# Tuning a nanobody against ClpS

The target was the bacterial ATP-dependent Clp protease adapter protein ClpS.

Target sequence: MRKRSPFPNILPPRADAGGPATAPGVIETISEETKTNLAPPWHVIVRNDPINLMTYVTMVFQKVFGYTRQKAERHMMEVHKRGQSIVWTGGREPAEHYVRVLQQYHLLALMEQAEP

Starting nanobody (numbered sequentially, like the target): EVQLVESGGGLVQAGGSLRLSCAASGSFSSNRIMRWYRQAPGKQRELVASISSDGIAGYVDSVKGRFTISRDNAENTLYLQMNSLKPEDTAVYYCWDFDSSPSGEEYWGQGTQVTVSS

A model of the two together, with the target as the first chain:
């Protein structure tokens, strides 16, 4: 199947910057206000784009995020049917990294902070 | 809001070269995709080239090896170097920008005419 975007691969990002050791169960974190003051997480969003084939988008989600084909296809179908999909959520720095990588595959990627 | 203004179009003989510029003004995020599209009379607008924020370029097959897209982030300017021009490259060329901030807006320039005579 012909790919629409022949761009070279970029080193895969780490899927989860910050690690599970810093999960909400980090017991040494004392204040819930401190957690909310660290800001809500960031959504990585992919917008629908007529130049990218559905099979290509699925492949990119599998490659960048390590998703199963089924999960990657679900996100691709959200992009196709709803115009966009939140494909990843987490800290700011990893979100910025994923947006860069997705844009290197010429997907219309953006990020926005979740509402509190 | 982003405003895009193309320049550098004109009349050129087949085999010649042109360099298009697209000056972008307004507020920009660092994570943007920029592209050139073109539309020949009576045809649909089509992609020509795309470039990521960190300079990874892609081209449609009909222009590979002849056209080069580049961007200058410090000057907020997108370029298209067009070499070995052919009559079928005759079209209005549009600058396009996808600005991930504030909410993933697409912006189009007004276009610049490129005419390639045989």
């Amino acid at each position: 199947m012909r790919k629409r975007s022949p761009f070279p691969n970029i080193l895969p990002p780490r899927a989860d910057a910050g690690g599970p050791a810093t999960a909400p169960g980090v017991i040494e974190t004392i204040s819930e206000e401190t957690k909310t003051n660290l800001a809500p997480p960031w959504h990585v969003i992919v917008r629908n784009d007529p130049i990218n084939l559905m099979t290509y988008v699925t492949m990119v989600f599998q490659k960048v995020f390590g998703y199963t084909r089924q999960k990657a296809e679900r996100h691709m179908m959200e992009v196709h049917k709803r115009g966009q999909s939140i494909v990843w959520t987490g800290g700011r720095e990893p979100a910025e990294h994923y947006v860069r990588v997705l844009q290197q595959y010429h997907l219309l990627a953006l990020m926005e902070q979740a509402e509190p | 809001e982003v405003q895009l203004v193309e320049s550098g179009g004109g009349l050129v003989q087949a085999g010649g070269s042109l360099r298009l510029s697209c000056a972008a003004s307004g507020s920009f995020s660092s994570n943007r995709i920029m592209r050139w599209y073109r539309q020949a009379p009576g045809k649909q607008r089509e992609l020509v080239a795309s470039i990521s924020s960190d300079g990874i370029a892609g081209y449609v097959d009909s222009v590979k090896g002849r056209f080069t897209i580049s961007r200058d982030n410090a000057e907020n300017t997108l370029y298209l170097q067009m070499n070995s021009l052919k009559p079928e490259d005759t079209a209005v060329y549009y600058c396009w920008d996808f600005d991930s901030s504030p909410s993933g807006e697409e912006y189009w320039g007004q276009g610049t005419q490129v005419t390639v005579s045989s």

Every structure and every effect of a substitution described here came from computational prediction, and none was measured.

## Trial 1: I51L

The binder's Ile51, in CDR2, only grazed target His106. In the I51L mutant, predicted target binding was preserved. Leucine made the same marginal contact, so moving the side-chain branch apparently offered the target nothing new. The starting sequence remained the working design.

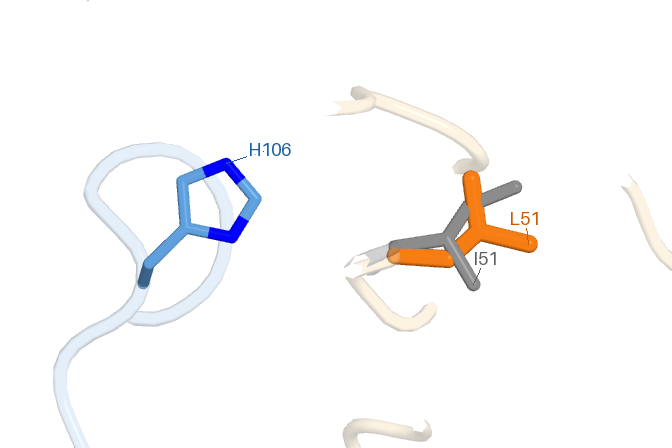
I51L beside target His106, with the old binder laid onto the new pose (old side chain gray, new one orange, target residues blue). Here and below, any dashes link polar atoms that lie close in one sampled model; the text follows the consensus of the predictions, so the two can differ.

## Trial 2: G58H+G104D

Gly58 in CDR2 lightly touched target Phe7 and His106, while Gly104 in CDR3 made a backbone hydrogen bond to target Arg47. Following G58H+G104D, predicted affinity decreased sharply relative to the working design. The variant could not be placed reliably on the target. Either new side chain may have crowded a spot that suited glycine, and neither was kept.

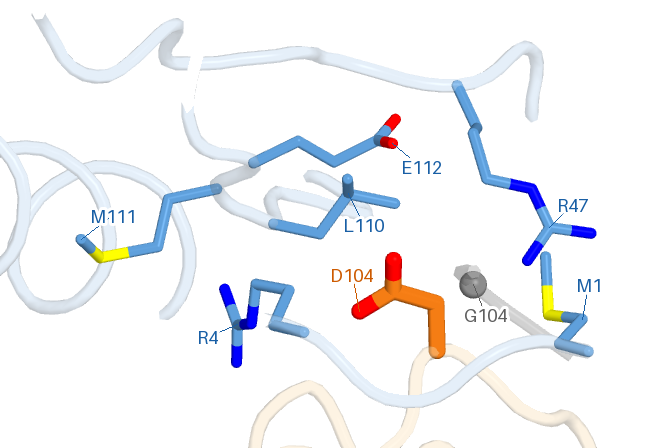
G104D with target residues including Arg47, Leu110 and Met111.

## Trial 3: S100P+G104R

In CDR3, Ser100 rested against target Leu110, and Gly104 had its backbone bond to target Arg47. Carrying S100P+G104R, the binder formed a far weaker predicted interaction than the working design did. No dependable binding arrangement emerged. Proline restricts the backbone and replacing glycine removes flexibility, so either could have distorted the loop.

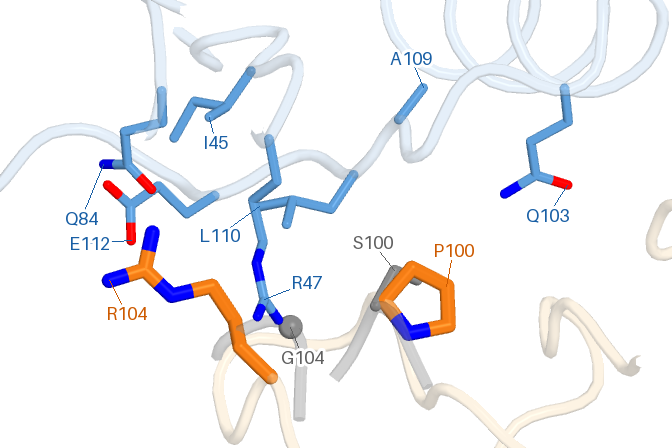
S100P and G104R with target residues including Arg47, Ala109 and Leu110.

## Trial 4: I33L

Ile33 in CDR1 lay against target Gln103 and Leu108. In the I33L mutant, predicted binding was greatly enhanced, and this became the working design.

Leu33 leaned on target His106 instead, and binder Ser53 lost its hydrogen bond to target Gln103. Leucine is the same size as isoleucine but branches farther from the backbone, which suggests a better shape match, although the contacts alone did not explain so large a gain.

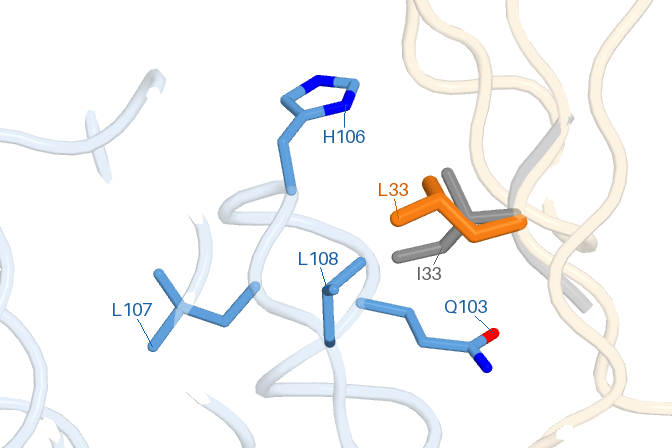
I33L near target Gln103, His106 and Leu108, with the old binder laid onto the new pose.

## Trial 5: R32Y+I51V

Arg32 in CDR1 just reached target Gln103, and Ile51 in CDR2 just reached target His106. With the working design as reference, computed affinity decreased after R32Y+I51V. Both replacements kept those faint contacts, leaving the loss without an evident cause at the interface. The pair was dropped.

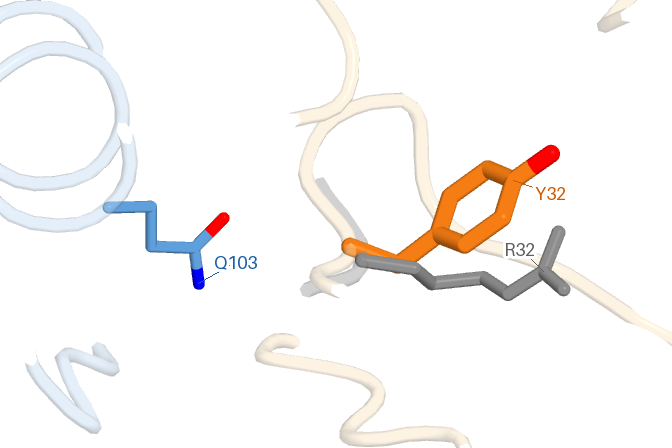
R32Y beside target Gln103.

## Trial 6: R35H

Arg35 in CDR1 engaged three target residues: it formed a salt bridge with Asp49, lay against Ile51 and hydrogen-bonded to the backbone of His106. With R35H, the binder's modelled interaction was much weaker than the working design's. Its position on the target became uncertain. Histidine is shorter and mostly neutral, so it probably could not replace arginine's reach or its pairing with the aspartate.

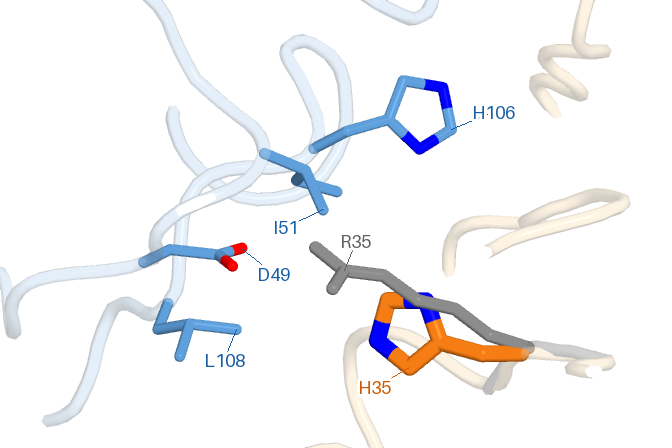
R35H laid onto the earlier design's pose, with target Asp49, Ile51, His106 and Leu108.

## Trial 7: S50N+S53A

In CDR2, Ser50 touched target Phe7 and His106 and hydrogen-bonded to the latter, while Ser53 brushed target Gln103. The S50N+S53A mutant showed greatly diminished predicted binding.

Asn50 still touched His106 but lacked the hydrogen bond, and Ala53 had no consistent contact. Binder Ile56 also lost its backbone bond to His106. Disrupted bonding around that histidine was a plausible cause, though neither substitution was tested alone.

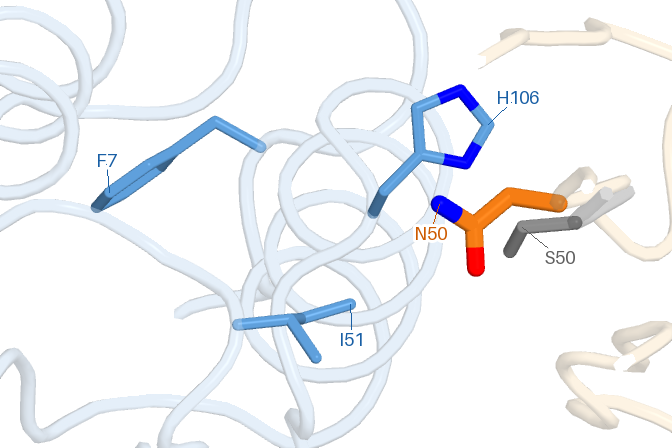
S50N with target Phe7, Ile51 and His106.

## Trial 8: S100H+S103D

CDR3's Ser100 sat against target Leu110, and its Ser103 made a backbone hydrogen bond to target Arg47. Expected affinity following S100H+S103D fell far below that of the working design.

His100 contacted target Val99 instead, while Asp103 kept the backbone bond without gaining a salt bridge to Arg47. The bulky ring or the added charge may have fitted poorly, but their effects could not be separated.

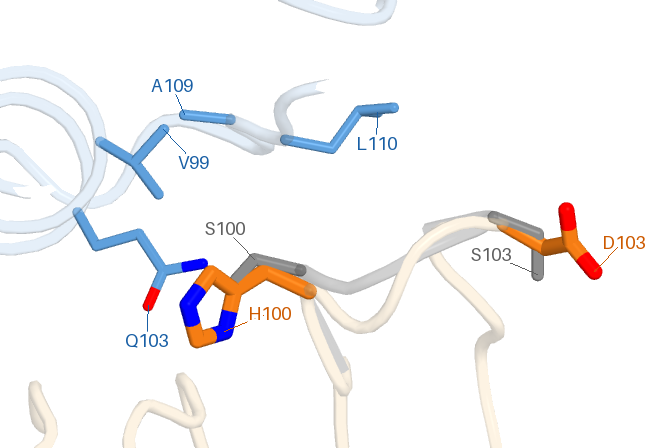
S100H and S103D with target Val99, Gln103, Ala109 and Leu110.

## Trial 9: S52N

Ser52 in CDR2 nestled against target Gln103. Carrying S52N, the binder was predicted to interact far more weakly than the working design. There was no trustworthy complex to inspect. Since asparagine is also polar, its greater size was the likelier problem.

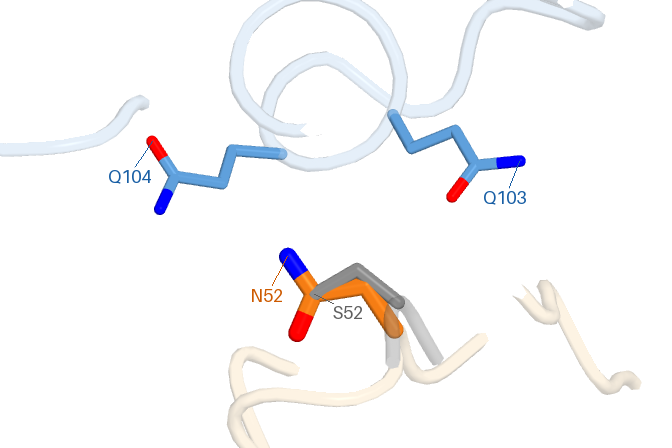
S52N with target Gln103 and Gln104.

## Trial 10: I51L

I51L returned, now alongside Leu33, with CDR2's Ile51 still skimming target His106. This time the mutant's predicted binding was diminished. Leucine kept the same light touch, so the contacts did not account for the drop. The contrast with trial 1 suggested that even a conservative substitution can depend on the surrounding sequence.

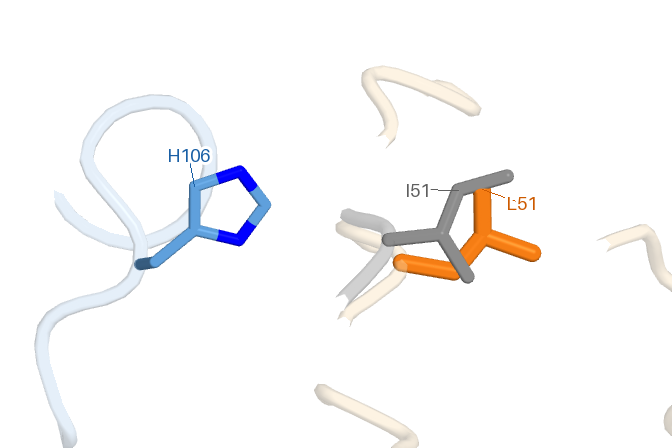
I51L beside target His106.

## Trial 11: R32Y

CDR1's Arg32, in glancing contact with target Gln103, was now changed alone. After R32Y, modelled affinity decreased steeply from that of the working design.

Tyr32 held no stable target contact, and binder Val60 picked up one with target Pro6. Both trials containing R32Y lost ground, so arginine may have helped indirectly, perhaps through loop shape or charge.

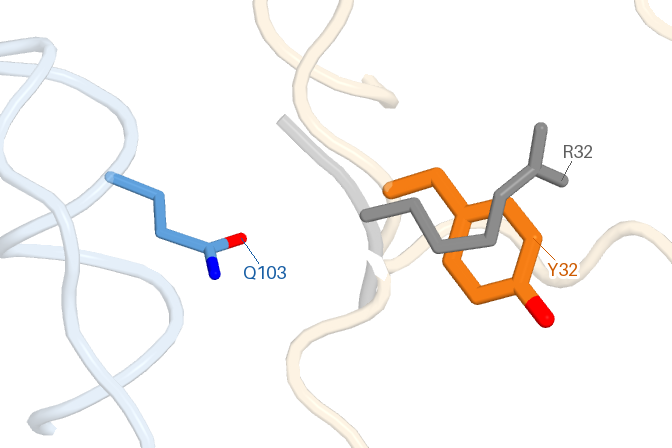
R32Y next to target Gln103.

## Trial 12: R35I

This substitution replaced the CDR1 arginine that linked target Asp49, Ile51 and the His106 backbone. With R35I, the binder formed a much weaker computed interaction than the working design. No clear binding orientation was found. As with histidine, the loss of a long, positively charged hydrogen-bond donor was the likely reason, and a hydrophobic side chain did not compensate.

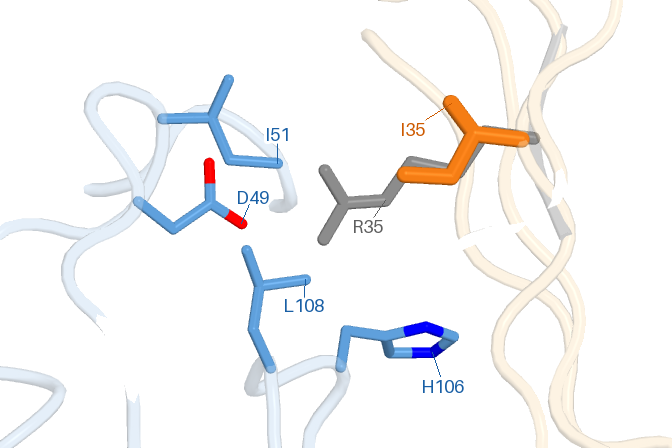
R35I laid onto the earlier design's pose, with target Asp49, Ile51, His106 and Leu108.

## Trial 13: G104Y

Gly104 in CDR3 held target Arg47 through a backbone hydrogen bond. In the G104Y mutant, predicted target binding was diminished.

Tyr104 lay on target Leu110, but the backbone bonds to Arg47 from both this position and binder Ser103 were gone. Accommodating a side chain probably shifted the loop, which would also fit the losses in the pairs containing G104D and G104R.

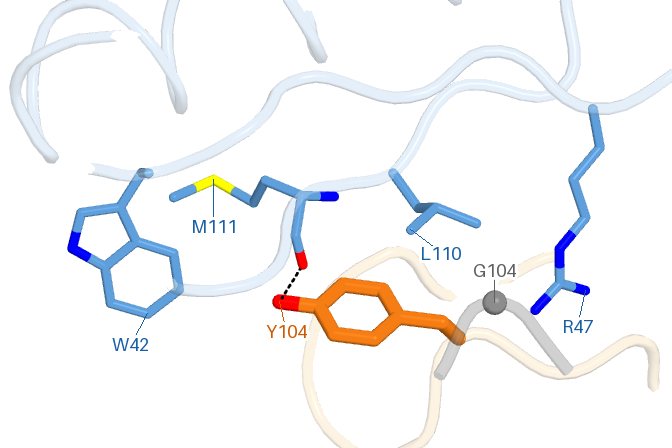
G104Y with target Trp42, Arg47, Leu110 and Met111.

## Trial 14: L33F+G58R

Leu33 in CDR1 pressed on target His106, and Gly58 in CDR2 grazed target Phe7, Ile10 and His106. Following L33F+G58R, predicted affinity dropped far below the working design's.

Phe33 touched target Gln103, His106 and Leu108, and Arg58 also met His106, while binder Leu47 and Ser50 lost contact with target Phe7. Two large side chains may have crowded the histidine, though either could have been responsible alone.

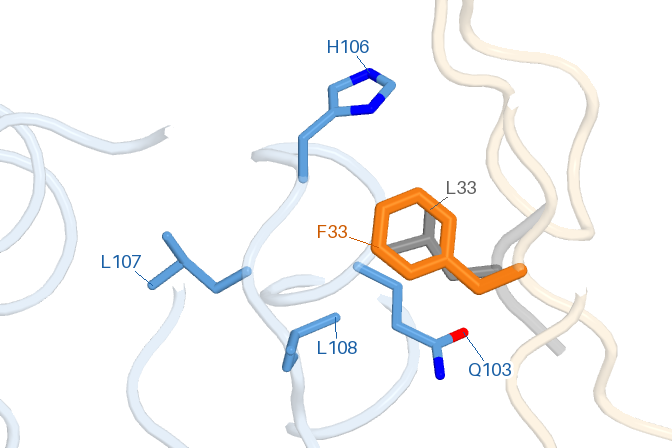
L33F with target Gln103, His106, Leu107 and Leu108.

## Trial 15: G58I

CDR2's Gly58, lacking a side chain, made only slight contact with target Phe7, Ile10 and His106. Carrying G58I, the binder formed a stronger predicted interaction than the working design, and the substitution was carried forward with I33L.

Ile58 rested against target Lys3 and His106. Binder Asp54 gained a salt bridge to target Arg100, while binder Leu47 and Ser50 parted from target Phe7. Isoleucine plausibly filled spare room beside His106. Position 58 could therefore accept a side chain, so the earlier losses with histidine and arginine may have reflected their chemistry or their partner substitutions.

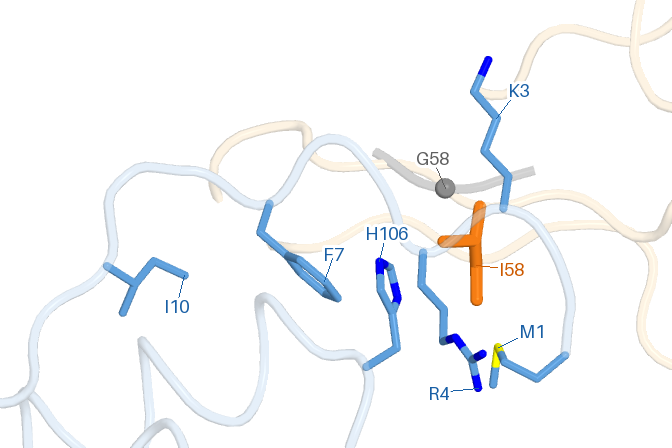
G58I with target residues including Lys3, Phe7, Ile10 and His106.

## Trial 16: N31L+S103G

Asn31 in CDR1 brushed the target helix at Glu96, Val99, Arg100 and Gln103, while Ser103 in CDR3 had its backbone bond to target Arg47. The N31L+S103G mutant showed enhanced predicted binding and became the working design.

Leu31 settled against target Glu96, Val99 and Arg100 and made a backbone hydrogen bond to target Gln103. Gly103 kept the Arg47 bond and added a backbone-to-backbone bond with target Met111. Nearby, binder Ser100 gained hydrogen bonds to the backbones of target Ala109 and Met111, and binder Ser101 came against Met111. The salt bridge from binder Asp54 to target Arg100 was lost.

Leucine may have suited the valine and the nonpolar stems of the charged helix residues, while glycine may have let CDR3 lie closer to the target strand. Neither could be credited separately.

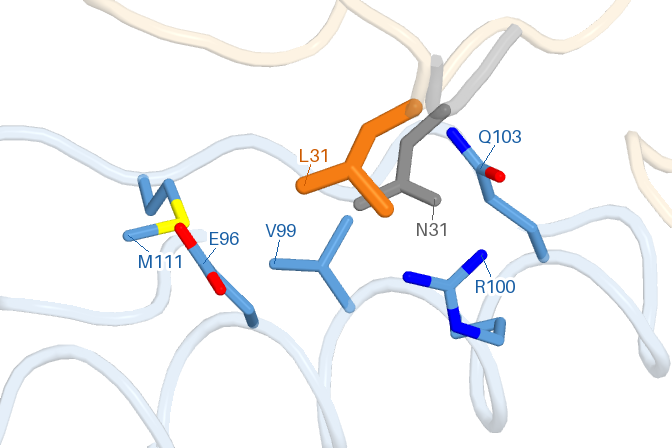
N31L with target Glu96, Val99, Arg100, Gln103 and Met111.

## Trial 17: S101Q

Ser101 in CDR3 lay against target Met111. Following S101Q, computed affinity was maintained at about the working design's level. Glutamine touched the same methionine, suggesting room for a longer side chain but little benefit from one. Serine was retained.

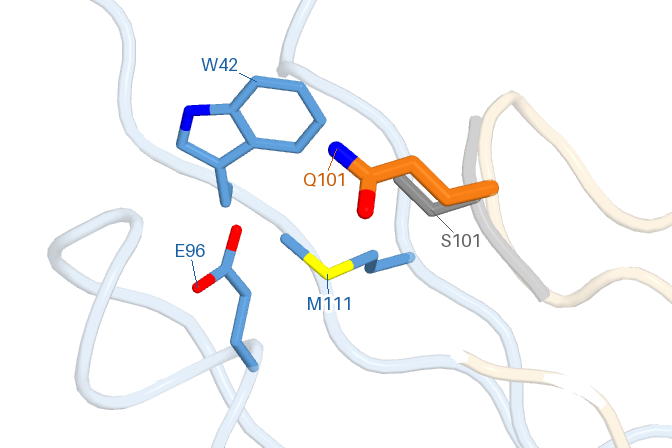
S101Q with target Trp42, Glu96 and Met111.

## Trial 18: R35I+I51L

CDR1's Arg35 still engaged target Asp49, Ile51 and the His106 backbone, while the binder's own Ile51 in CDR2 scarcely reached His106. Carrying R35I+I51L, the binder had a far weaker predicted interaction than the working design. It again lacked a reliable placement. Losing the arginine was probably enough, since R35I alone had behaved similarly.

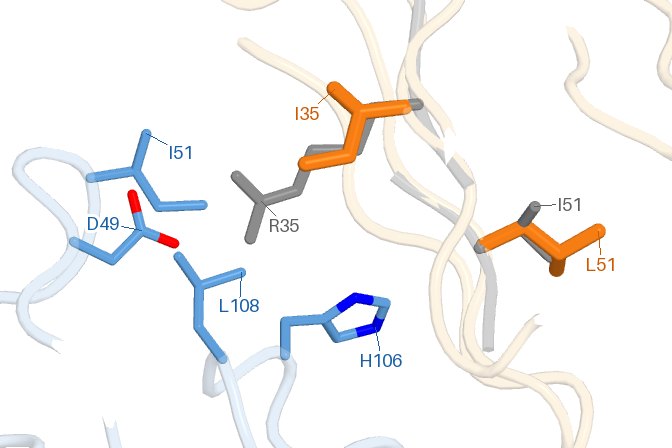
R35I and I51L laid onto the earlier design's pose, with target Asp49, Ile51, His106 and Leu108.

## The resulting design: N31L+I33L+G58I+S103G

The best design overall came from trial 16. It was predicted to bind far better than the starting nanobody, and its interface was modelled with confidence.

Final sequence: EVQLVESGGGLVQAGGSLRLSCAASGSFSSLRLMRWYRQAPGKQRELVASISSDGIAIYVDSVKGRFTISRDNAENTLYLQMNSLKPEDTAVYYCWDFDSSPGGEEYWGQGTQVTVSS

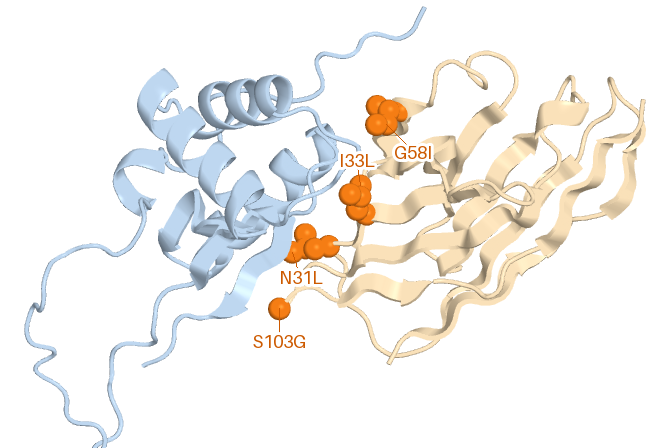
The whole final complex, with the target pale blue, the binder pale orange and the side chains that differ from the start as orange spheres.

## What ClpS wants from a binder

The predictions favored arginine at binder position 35, paired with target Asp49, and medium-sized aliphatic side chains around target His106, namely Leu33 and Ile58. They also favored Leu31 on the target helix together with Gly103 beside the Met111 strand.

Small residues appeared to suit the close approaches: binder Ser50 at target His106, Ser52 at target Gln103, and Ser100 and Gly103 where CDR3 hydrogen-bonded to the target strands. Binder Trp96 and Phe98 covered target Leu108, binder Leu47 met target Ile51, and binder Asp54 and Ile56 engaged target Gln104, but these five positions were never varied.

The predictions argued against replacing binder Arg35 or Gly104, and against asparagine at 52 or tyrosine at 32. Changes at binder position 51 brought no improvement over the working design. Phenylalanine at 33, asparagine at 50, histidine or arginine at 58, proline or histidine at 100 and aspartate at 103 were suspect, but appeared only in paired substitutions. Overall, the predictions favored modest hydrophobic packing that left the Arg35 salt bridge and the backbone hydrogen bonds intact.